Mutations in a minibinder against a Burkholderia helix-turn-helix protein

An arginine at the end of a helix stands out in the binding site of the target, a helix-turn-helix domain-containing protein from Burkholderia. The starting design, an 86-residue minibinder, pairs with its charge, lies against it and hydrogen-bonds to its backbone. All structures and binding changes described here are computed, not measured.

Target sequence: LAAPSAFGAAEGARGSPEAGRLDRVLALIDTQFARPLQLAALARAAGLSERSLTRQFTRHLGESVGRYITRVRIGHACRLLTDTRMPVSVIAERSGFPNAANFNRQFKAARALTPLAYRQQFAGAGRAEREREAAPALEERSPSLAARPPQSTKTRQTRPTARSRQGK

Starting design: MSEQQLLLYKTQAEVVVRKFRDRFPELFKNFSPLENVRYDQLAQEQAVAFVISVAGLIKSEENKKKAVEVLFQAHEDLLEILEAEQ

Predicted starting complex, target first:
């Protein structure tokens, strides 16, 4: 059941020395992507030269190690954008980007949307569907004093974005 | 098709695949790291390829956008059906 299904492209690689070395690299990236990662350190963890790591990684993953690390960082940022209200600058830092400007540029290159547009479009899937029932319409009599302003005004418009998924 | 529009399709496909994983984590419990990466790549590529093939049959940009929305909504509907089977 857990074996590669019709979607398992690495079926022939499972259990091979190459797959095992790449699994170690991928696991290291998965745990340390938010910190600087040097190719030399990844190669050392796999027991490979940098040239061999680069070649094997591209062969099996279809992209360079550096692009893959960026993709992991962007994926992490995507989850924070949809699952939390964390400010974009904090998301950039926690995802391993050197600053918000670099993050915004790389995010748009990877997703065709700014981080805020991505949040607006995809975070609302669950929140928009519950916006009418979970929003305490009167709870925010003193919004600045209560420190509870939701992202957009808390009910100005009952925009029915939930089911439409934003008309993509 | 513009490069930006292709990238938007890829973005939607990545969201769909992530939602699938979140709803059915036990299916991936024993995947190795490489298997996880390959699954995501394949699932996303197949979703985008299907969307492109349908969109290529449609000349109106407005109708193309509507069709793409329908295709990604169908993935969402299938996830709800599969969840109901649990």
């Amino acid at each position: 059941l857990a074996a590669p299904s019709a979607f398992g492209a690495a079926e022939g690689a499972r259990g091979s020395p190459e797959a095992g070395r790449l699994d170690r690299v991928l696991a290291l990236i998965d745990t340390q992507f938010a910190r600087p990662l040097q190719l030399a350190a990844l190669a050392r963890a796999a027991g490979l030269s940098e040239r061999s790591l680069t070649r094997q990684f591209t062969r099996h993953l279809g992209e360079s190690v550096g692009r893959y690390i960026t993709r992991v960082r962007i994926g992490h940022a995507c989850r924070l954008l949809t699952d939390t209200r964390m400010p974009v600058s904090v998301i950039a830092e926690r995802s391993g980007f050197p600053n918000a400007a670099n993050f915004n540029r790389q995010f748009k290159a990877a997703r065709a949307l700014t981080p805020l547009a991505y949040r607006q479009q995809f975070a609302g899937a669950g929140r928009a569907e519950r916006e009418r029932e979970a929003a305490p319409a009167l709870e925010e009599r003193s919004p600045s004093l209560a420190a509870r302003p939701p992202q957009s005004t808390k009910t100005r418009q009952t925009r029915p974005t939930a089911r439409s998924r934003q008309g993509k | 098709m513009s490069e930006q529009q292709l990238l938007l399709y890829k973005t939607q496909a990545e969201v769909v695949v992530r939602k699938f994983r979140d709803r059915f984590p036990e299916l991936f419990k024993n995947f190795s790291p490489l298997e996880n990466v390959r699954y995501d790549q394949l699932a996303q590529e197949q979703a985008v390829a299907f969307v492109i093939s349908v969109a290529g049959l449609i000349k109106s940009e407005e109708n193309k956008k509507k069709a793409v929305e329908v295709l990604f909504q169908a993935h969402e509907d299938l996830l709800e059906i599969l969840e109901a089977e649990q």

That arginine is target R111. Binder helix 1 covers it along with target Y118 and F122, while binder helix 3 meets target R14, L26, L61 and Y68. Below, target residues are always labelled as such, and all others belong to the binder.

1. E76D shortens an acidic side chain on helix 4 that has no lasting contact with the target. The E76D mutant shows essentially unchanged predicted binding and is not kept. D76 also stays clear of the target and retains the charge, which probably explains the tolerance.

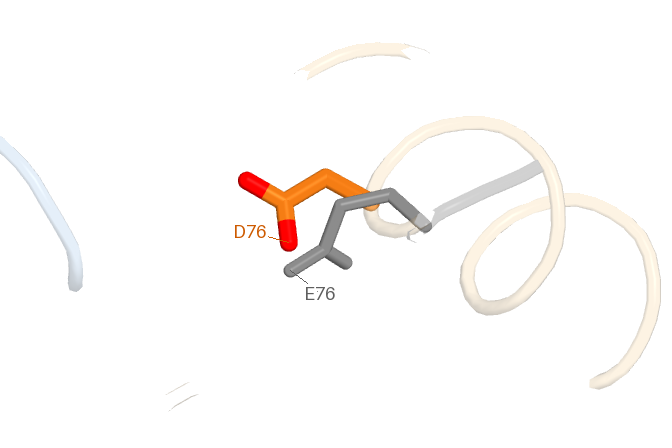
E76D, with the old side chain gray and the new one orange; target residues, blue in the close-ups, are too distant to appear here. Dashes in these pictures mark polar contacts in a single prediction; only those that persist from model to model count as bonds in the text.

2. E14D and V17I alter helix 1, where E14 forms a salt bridge with target R111 and V17 has no stable target partner. Predicted affinity following the pair turns out about the same, and neither is retained. D14 keeps the salt bridge and I17 adds no contact, while the binder shifts and R18 loses its hydrogen bond to target Y118. A shorter acid appears sufficient to reach the arginine.

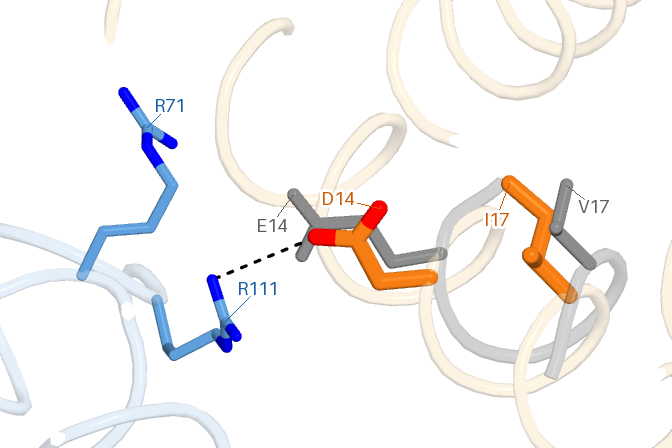
E14D and V17I, with target R71 and R111.

3. T11H on helix 1 is combined with K65R on helix 4. T11 hydrogen-bonds to the backbone of target R111 and nestles against target R111, Y118 and F122, whereas K65 lies outside the interface. With both swapped in, the design ends up a far weaker binder in the prediction. H11 hydrogen-bonds to target Y118 and touches target F122 but lacks the backbone bond, and R65 remains uninvolved. L8 also slides off target A112 and L113. The larger ring is the likely cause, although this mutant does not isolate it.

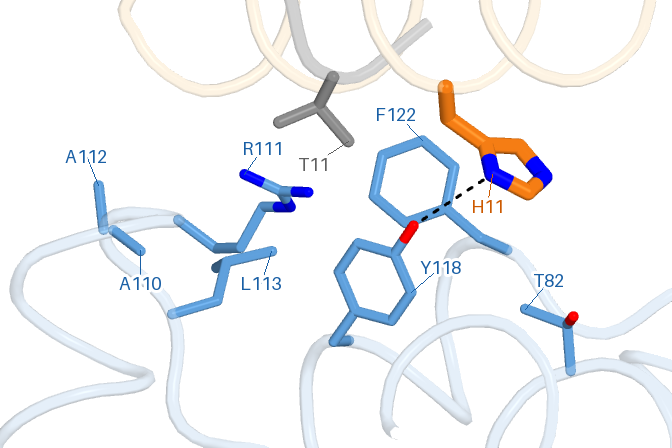
T11H, with target residues including R111, Y118 and F122.

4. T11F replaces the same backbone-bonding threonine with a large aromatic residue. According to the prediction, it makes the binder much worse at holding the target. F11 still meets target R111, Y118 and F122, but its ring cannot supply the hydrogen bond. L7 leaves target A110 and R111, and Q12 leaves target F122. Both replacements suggest that helix 1 seats best with a small, hydrogen-bonding side chain here.

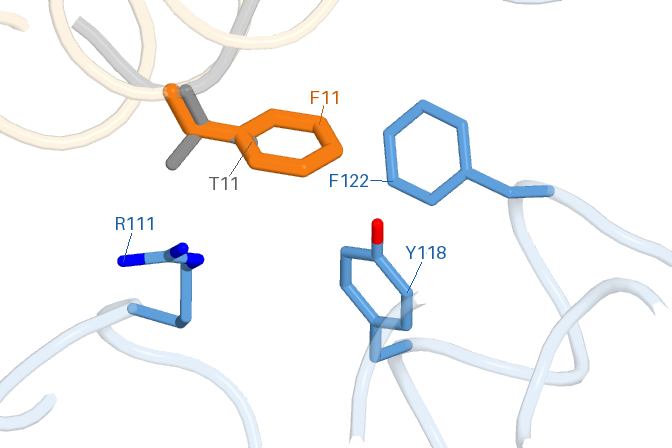
T11F, with target R111, Y118 and F122.

5. L57D puts an acid in place of a loop leucine that has no sustained target contact. The binder bearing L57D is predicted to outperform the starting design and becomes the best design so far. D57 does not engage the target either, but the complex rearranges so that F20, L27 and F28 rest against target P4. Any benefit therefore seems indirect, perhaps arising from a change in the loop's preferred shape.

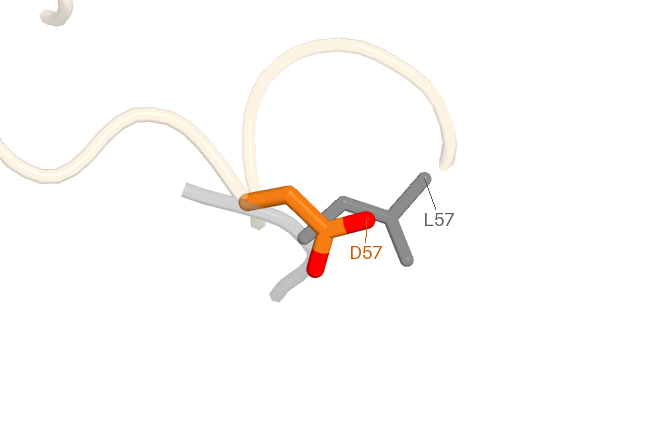
L57D, with no target residue near enough to draw.

6. Q73K adds a positive charge on helix 4, replacing a glutamine outside the interface. The Q73K mutant shows computed binding similar to that of the best design so far and is set aside. The binder moves, but K73 finds no stable partner on the target.

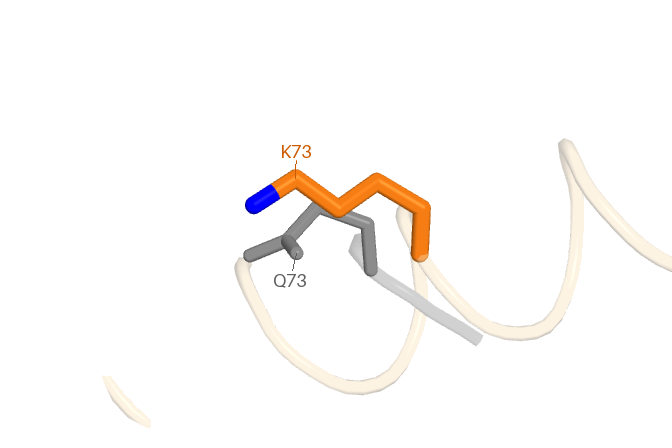
Q73K, with no target residue in range.

7. F72L removes an aromatic ring on helix 4 that makes no persistent target contact. Modelled affinity following F72L turns out lower. L72 is likewise out of contact, while Y39 and L42 let go of target A2, near the start of that chain. The contacts at position 72 do not explain the decline.

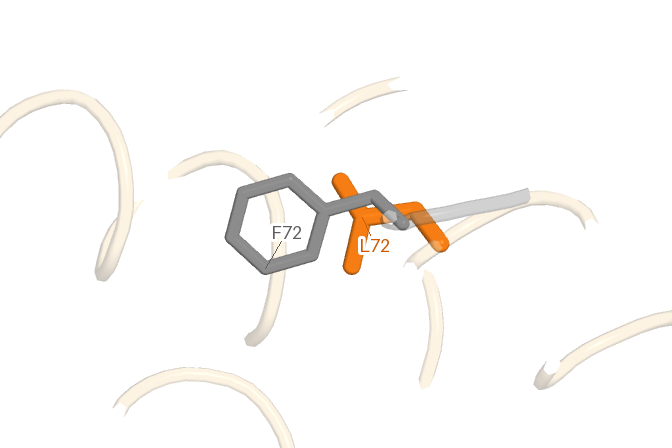
F72L, with no target residue close enough to show.

8. E14D is paired with F72L. In the best design so far, E14 only grazes target R111 and Y118, and F72 is off the interface. Swapping in both leaves a weaker predicted binder. D14 forms a salt bridge with target R111 and L72 stays unengaged, while F20 parts from target P4, and Q46 and L78 from target L1. Since F72L alone also lowers predicted binding, it probably accounts for the result.

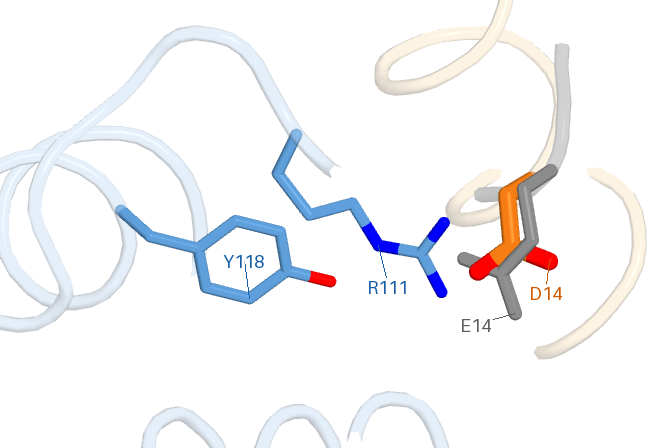
E14D, with target R111 and Y118.

9. V54I on helix 3 accompanies Q73K on helix 4, and neither original residue holds on to the target. According to the prediction, the pair makes the binder no better or worse at holding the target, and it is not adopted. I54 makes no contact, K73 approaches the like charge of target R132, and E35 comes to rest against target F7. These effects are apparently small or offset one another.

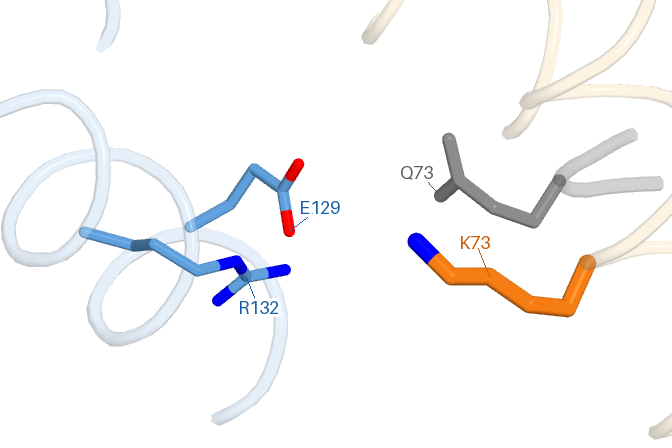
Q73K, with target E129 and R132.

10. V54I alone slightly enlarges that noncontacting valine. The binder bearing it is expected to perform like the best design so far, so V54 stays. I54 again remains off the target, while E35 gains target F7 and E83 loses target P4. Either branched side chain seems to fit.

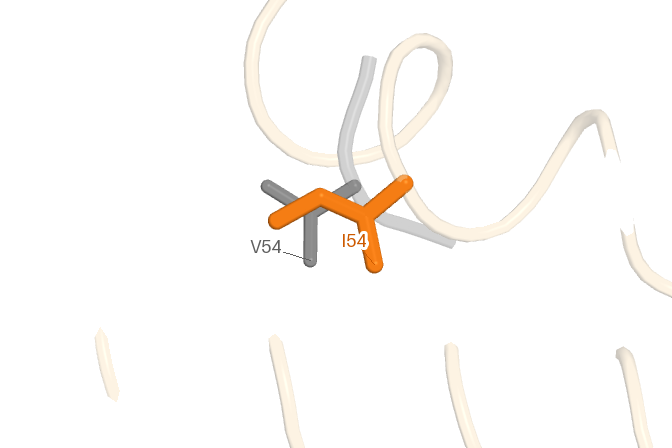
V54I, with no target residue nearby.

11. L7Q and L27I replace two leucines. L7 on helix 1 lies against target A110, R111 and A112, and L27 on helix 2 touches target P4. The double mutant shows better predicted binding and becomes the best design so far, retaining L57D. Q7 hydrogen-bonds to the backbone of target A110 and still touches target A112. I27, F20, F28 and F31 come away from target P4, while V37 meets target L26, L82 meets target R14, and K59 hydrogen-bonds to the backbone of target Q121. An amide plausibly suits the exposed backbone at a target helix end, but the gain cannot be assigned to either mutation alone.

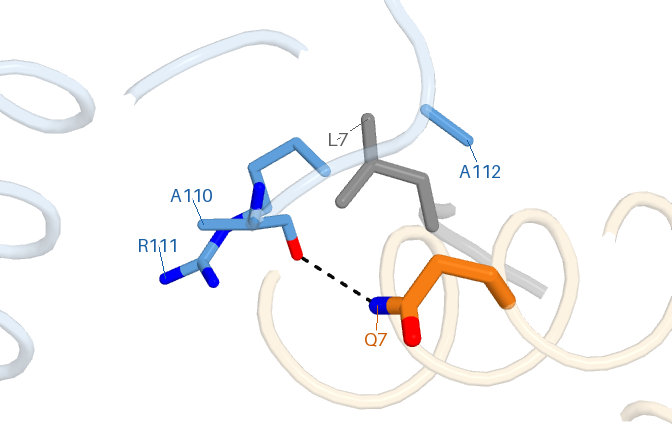
L7Q, with target A110, R111 and A112.

12. P25L replaces a helix 2 proline outside the interface, and E35Q neutralizes the helix 3 acid that forms a salt bridge with target R14. Predicted affinity following these mutations turns out far lower. L25 gains no contact, Q35 merely brushes target R14, and K59 and L82 lose their target partners. The missing charge pair is a likely cause, although removing proline could also alter the binder's backbone.

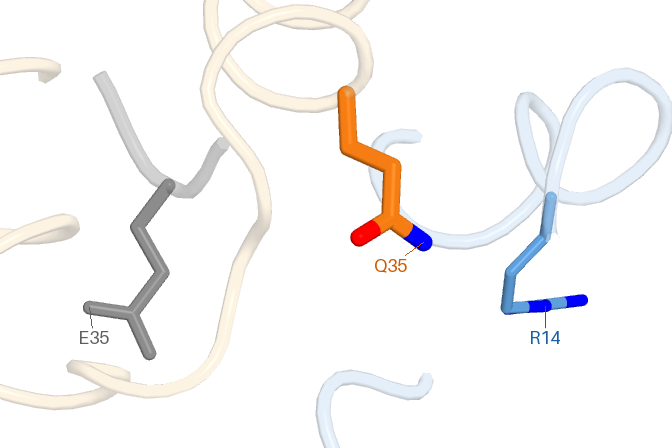
E35Q, with target R14.

13. E35L exchanges the same acidic partner of target R14 for a hydrophobic residue. With leucine swapped in, the design ends up a much weaker binder in the model. L35 only skims target A9, and the K59 and L82 contacts disappear again as the binder shifts. This single mutation supports the inference that position 35 needs its negative charge.

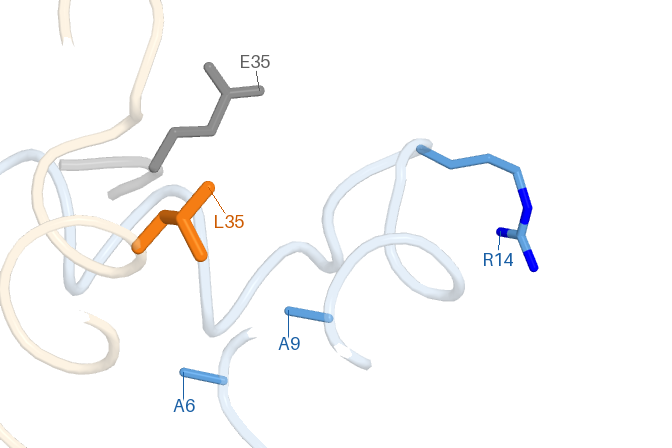
E35L, with target A6, A9 and R14.

14. Q7L is combined with F72L. Q7 bonds to the backbone of target A110 and touches target A112, while F72 has no regular partner. According to the prediction, the pair makes the binder far worse at holding the target. L7 lies against target A110, R111 and A112 without the hydrogen bond, L72 stays out of contact, and K59 and L82 disengage. The drop exceeds that of F72L alone, which hints that Q7 matters, although the two mutants have different parent designs.

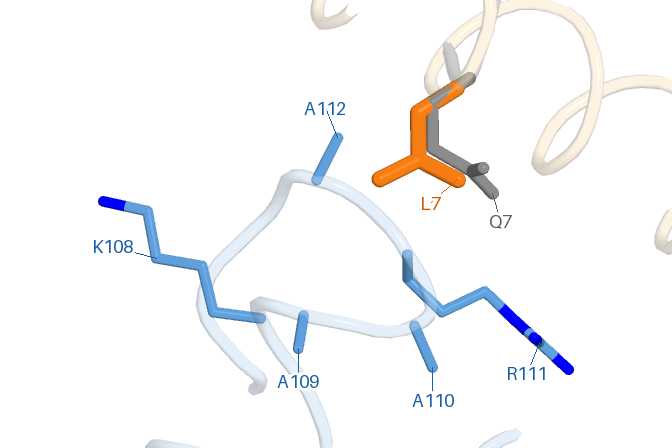
Q7L, with target residues K108 through A112.

15. F72A cuts the noncontacting helix 4 phenylalanine down to a methyl side chain. In the model, the binder bearing F72A performs like the best design so far, and the mutation is not carried forward. A72 has no steady partner, and L82 leaves target R14 at little apparent cost. Because alanine is tolerated, loss of the ring or of bulk cannot by itself explain the leucine results.

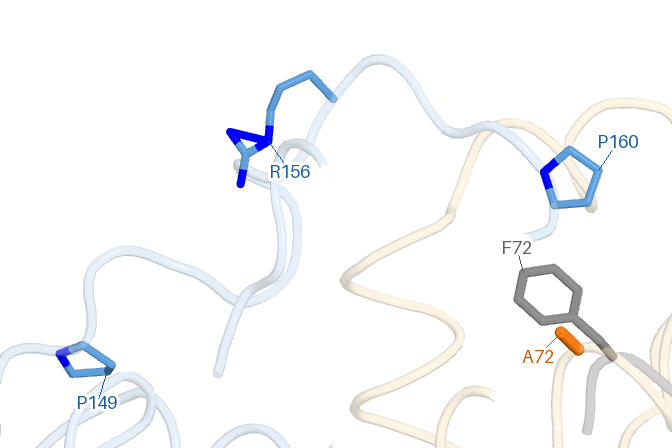
F72A, with target P149, R156 and P160.

16. E45N shortens and neutralizes a helix 3 residue that rests against target S5. The E45N mutant shows poorer predicted binding. N45 no longer reaches the target, V37 leaves target L26, and the K59 and L82 contacts are lost. New interactions, including a hydrogen bond between R38 and target H60, apparently fail to compensate. Either the length or the charge of glutamate may help position helix 3.

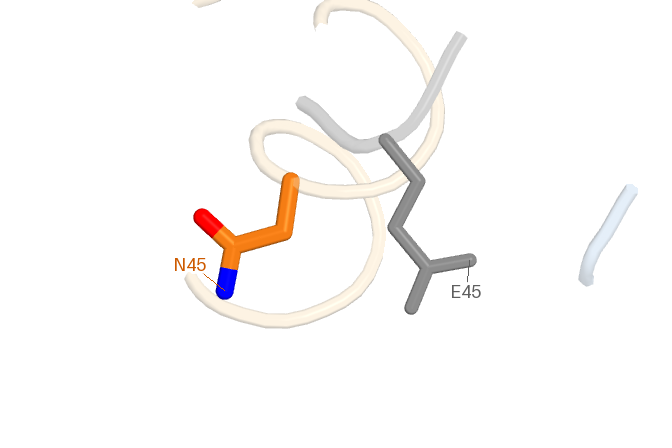
E45N, with no target residue within drawing distance.

The best design overall carries L7Q, L27I and L57D. It is predicted to bind far better than the starting design, and its interface is modelled with confidence.

Final design: MSEQQLQLYKTQAEVVVRKFRDRFPEIFKNFSPLENVRYDQLAQEQAVAFVISVAGDIKSEENKKKAVEVLFQAHEDLLEILEAEQ

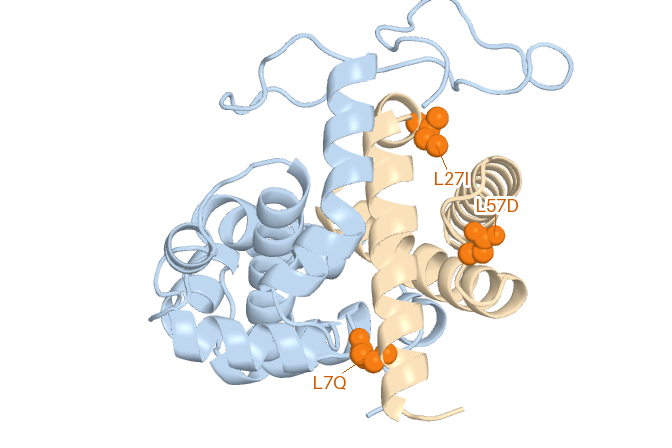
The final complex, with the target pale blue, the binder pale orange and the side chains changed by L7Q, L27I and L57D as orange spheres.

The predictions favor a binder that holds this target through helices 1 and 3. Helix 1 does best with a small hydrogen-bonding threonine at position 11, against the backbone of target R111, and probably with glutamine at position 7 for the backbone of target A110. Either acid appears to serve at position 14. Helix 3 does best with glutamate at position 35, opposite target R14, and with glutamate rather than asparagine at position 45. The modelled interface also includes untested positions: hydrophobic V15 on target Y118 and F122, hydrophobic L34 and V37 on target L26 and L61, and acidic D22 opposite target R79. Away from the target, aspartate is favored over leucine at position 57. The predictions argue against bulky rings at position 11, uncharged residues at position 35 and, for reasons the contacts do not reveal, leucine at position 72.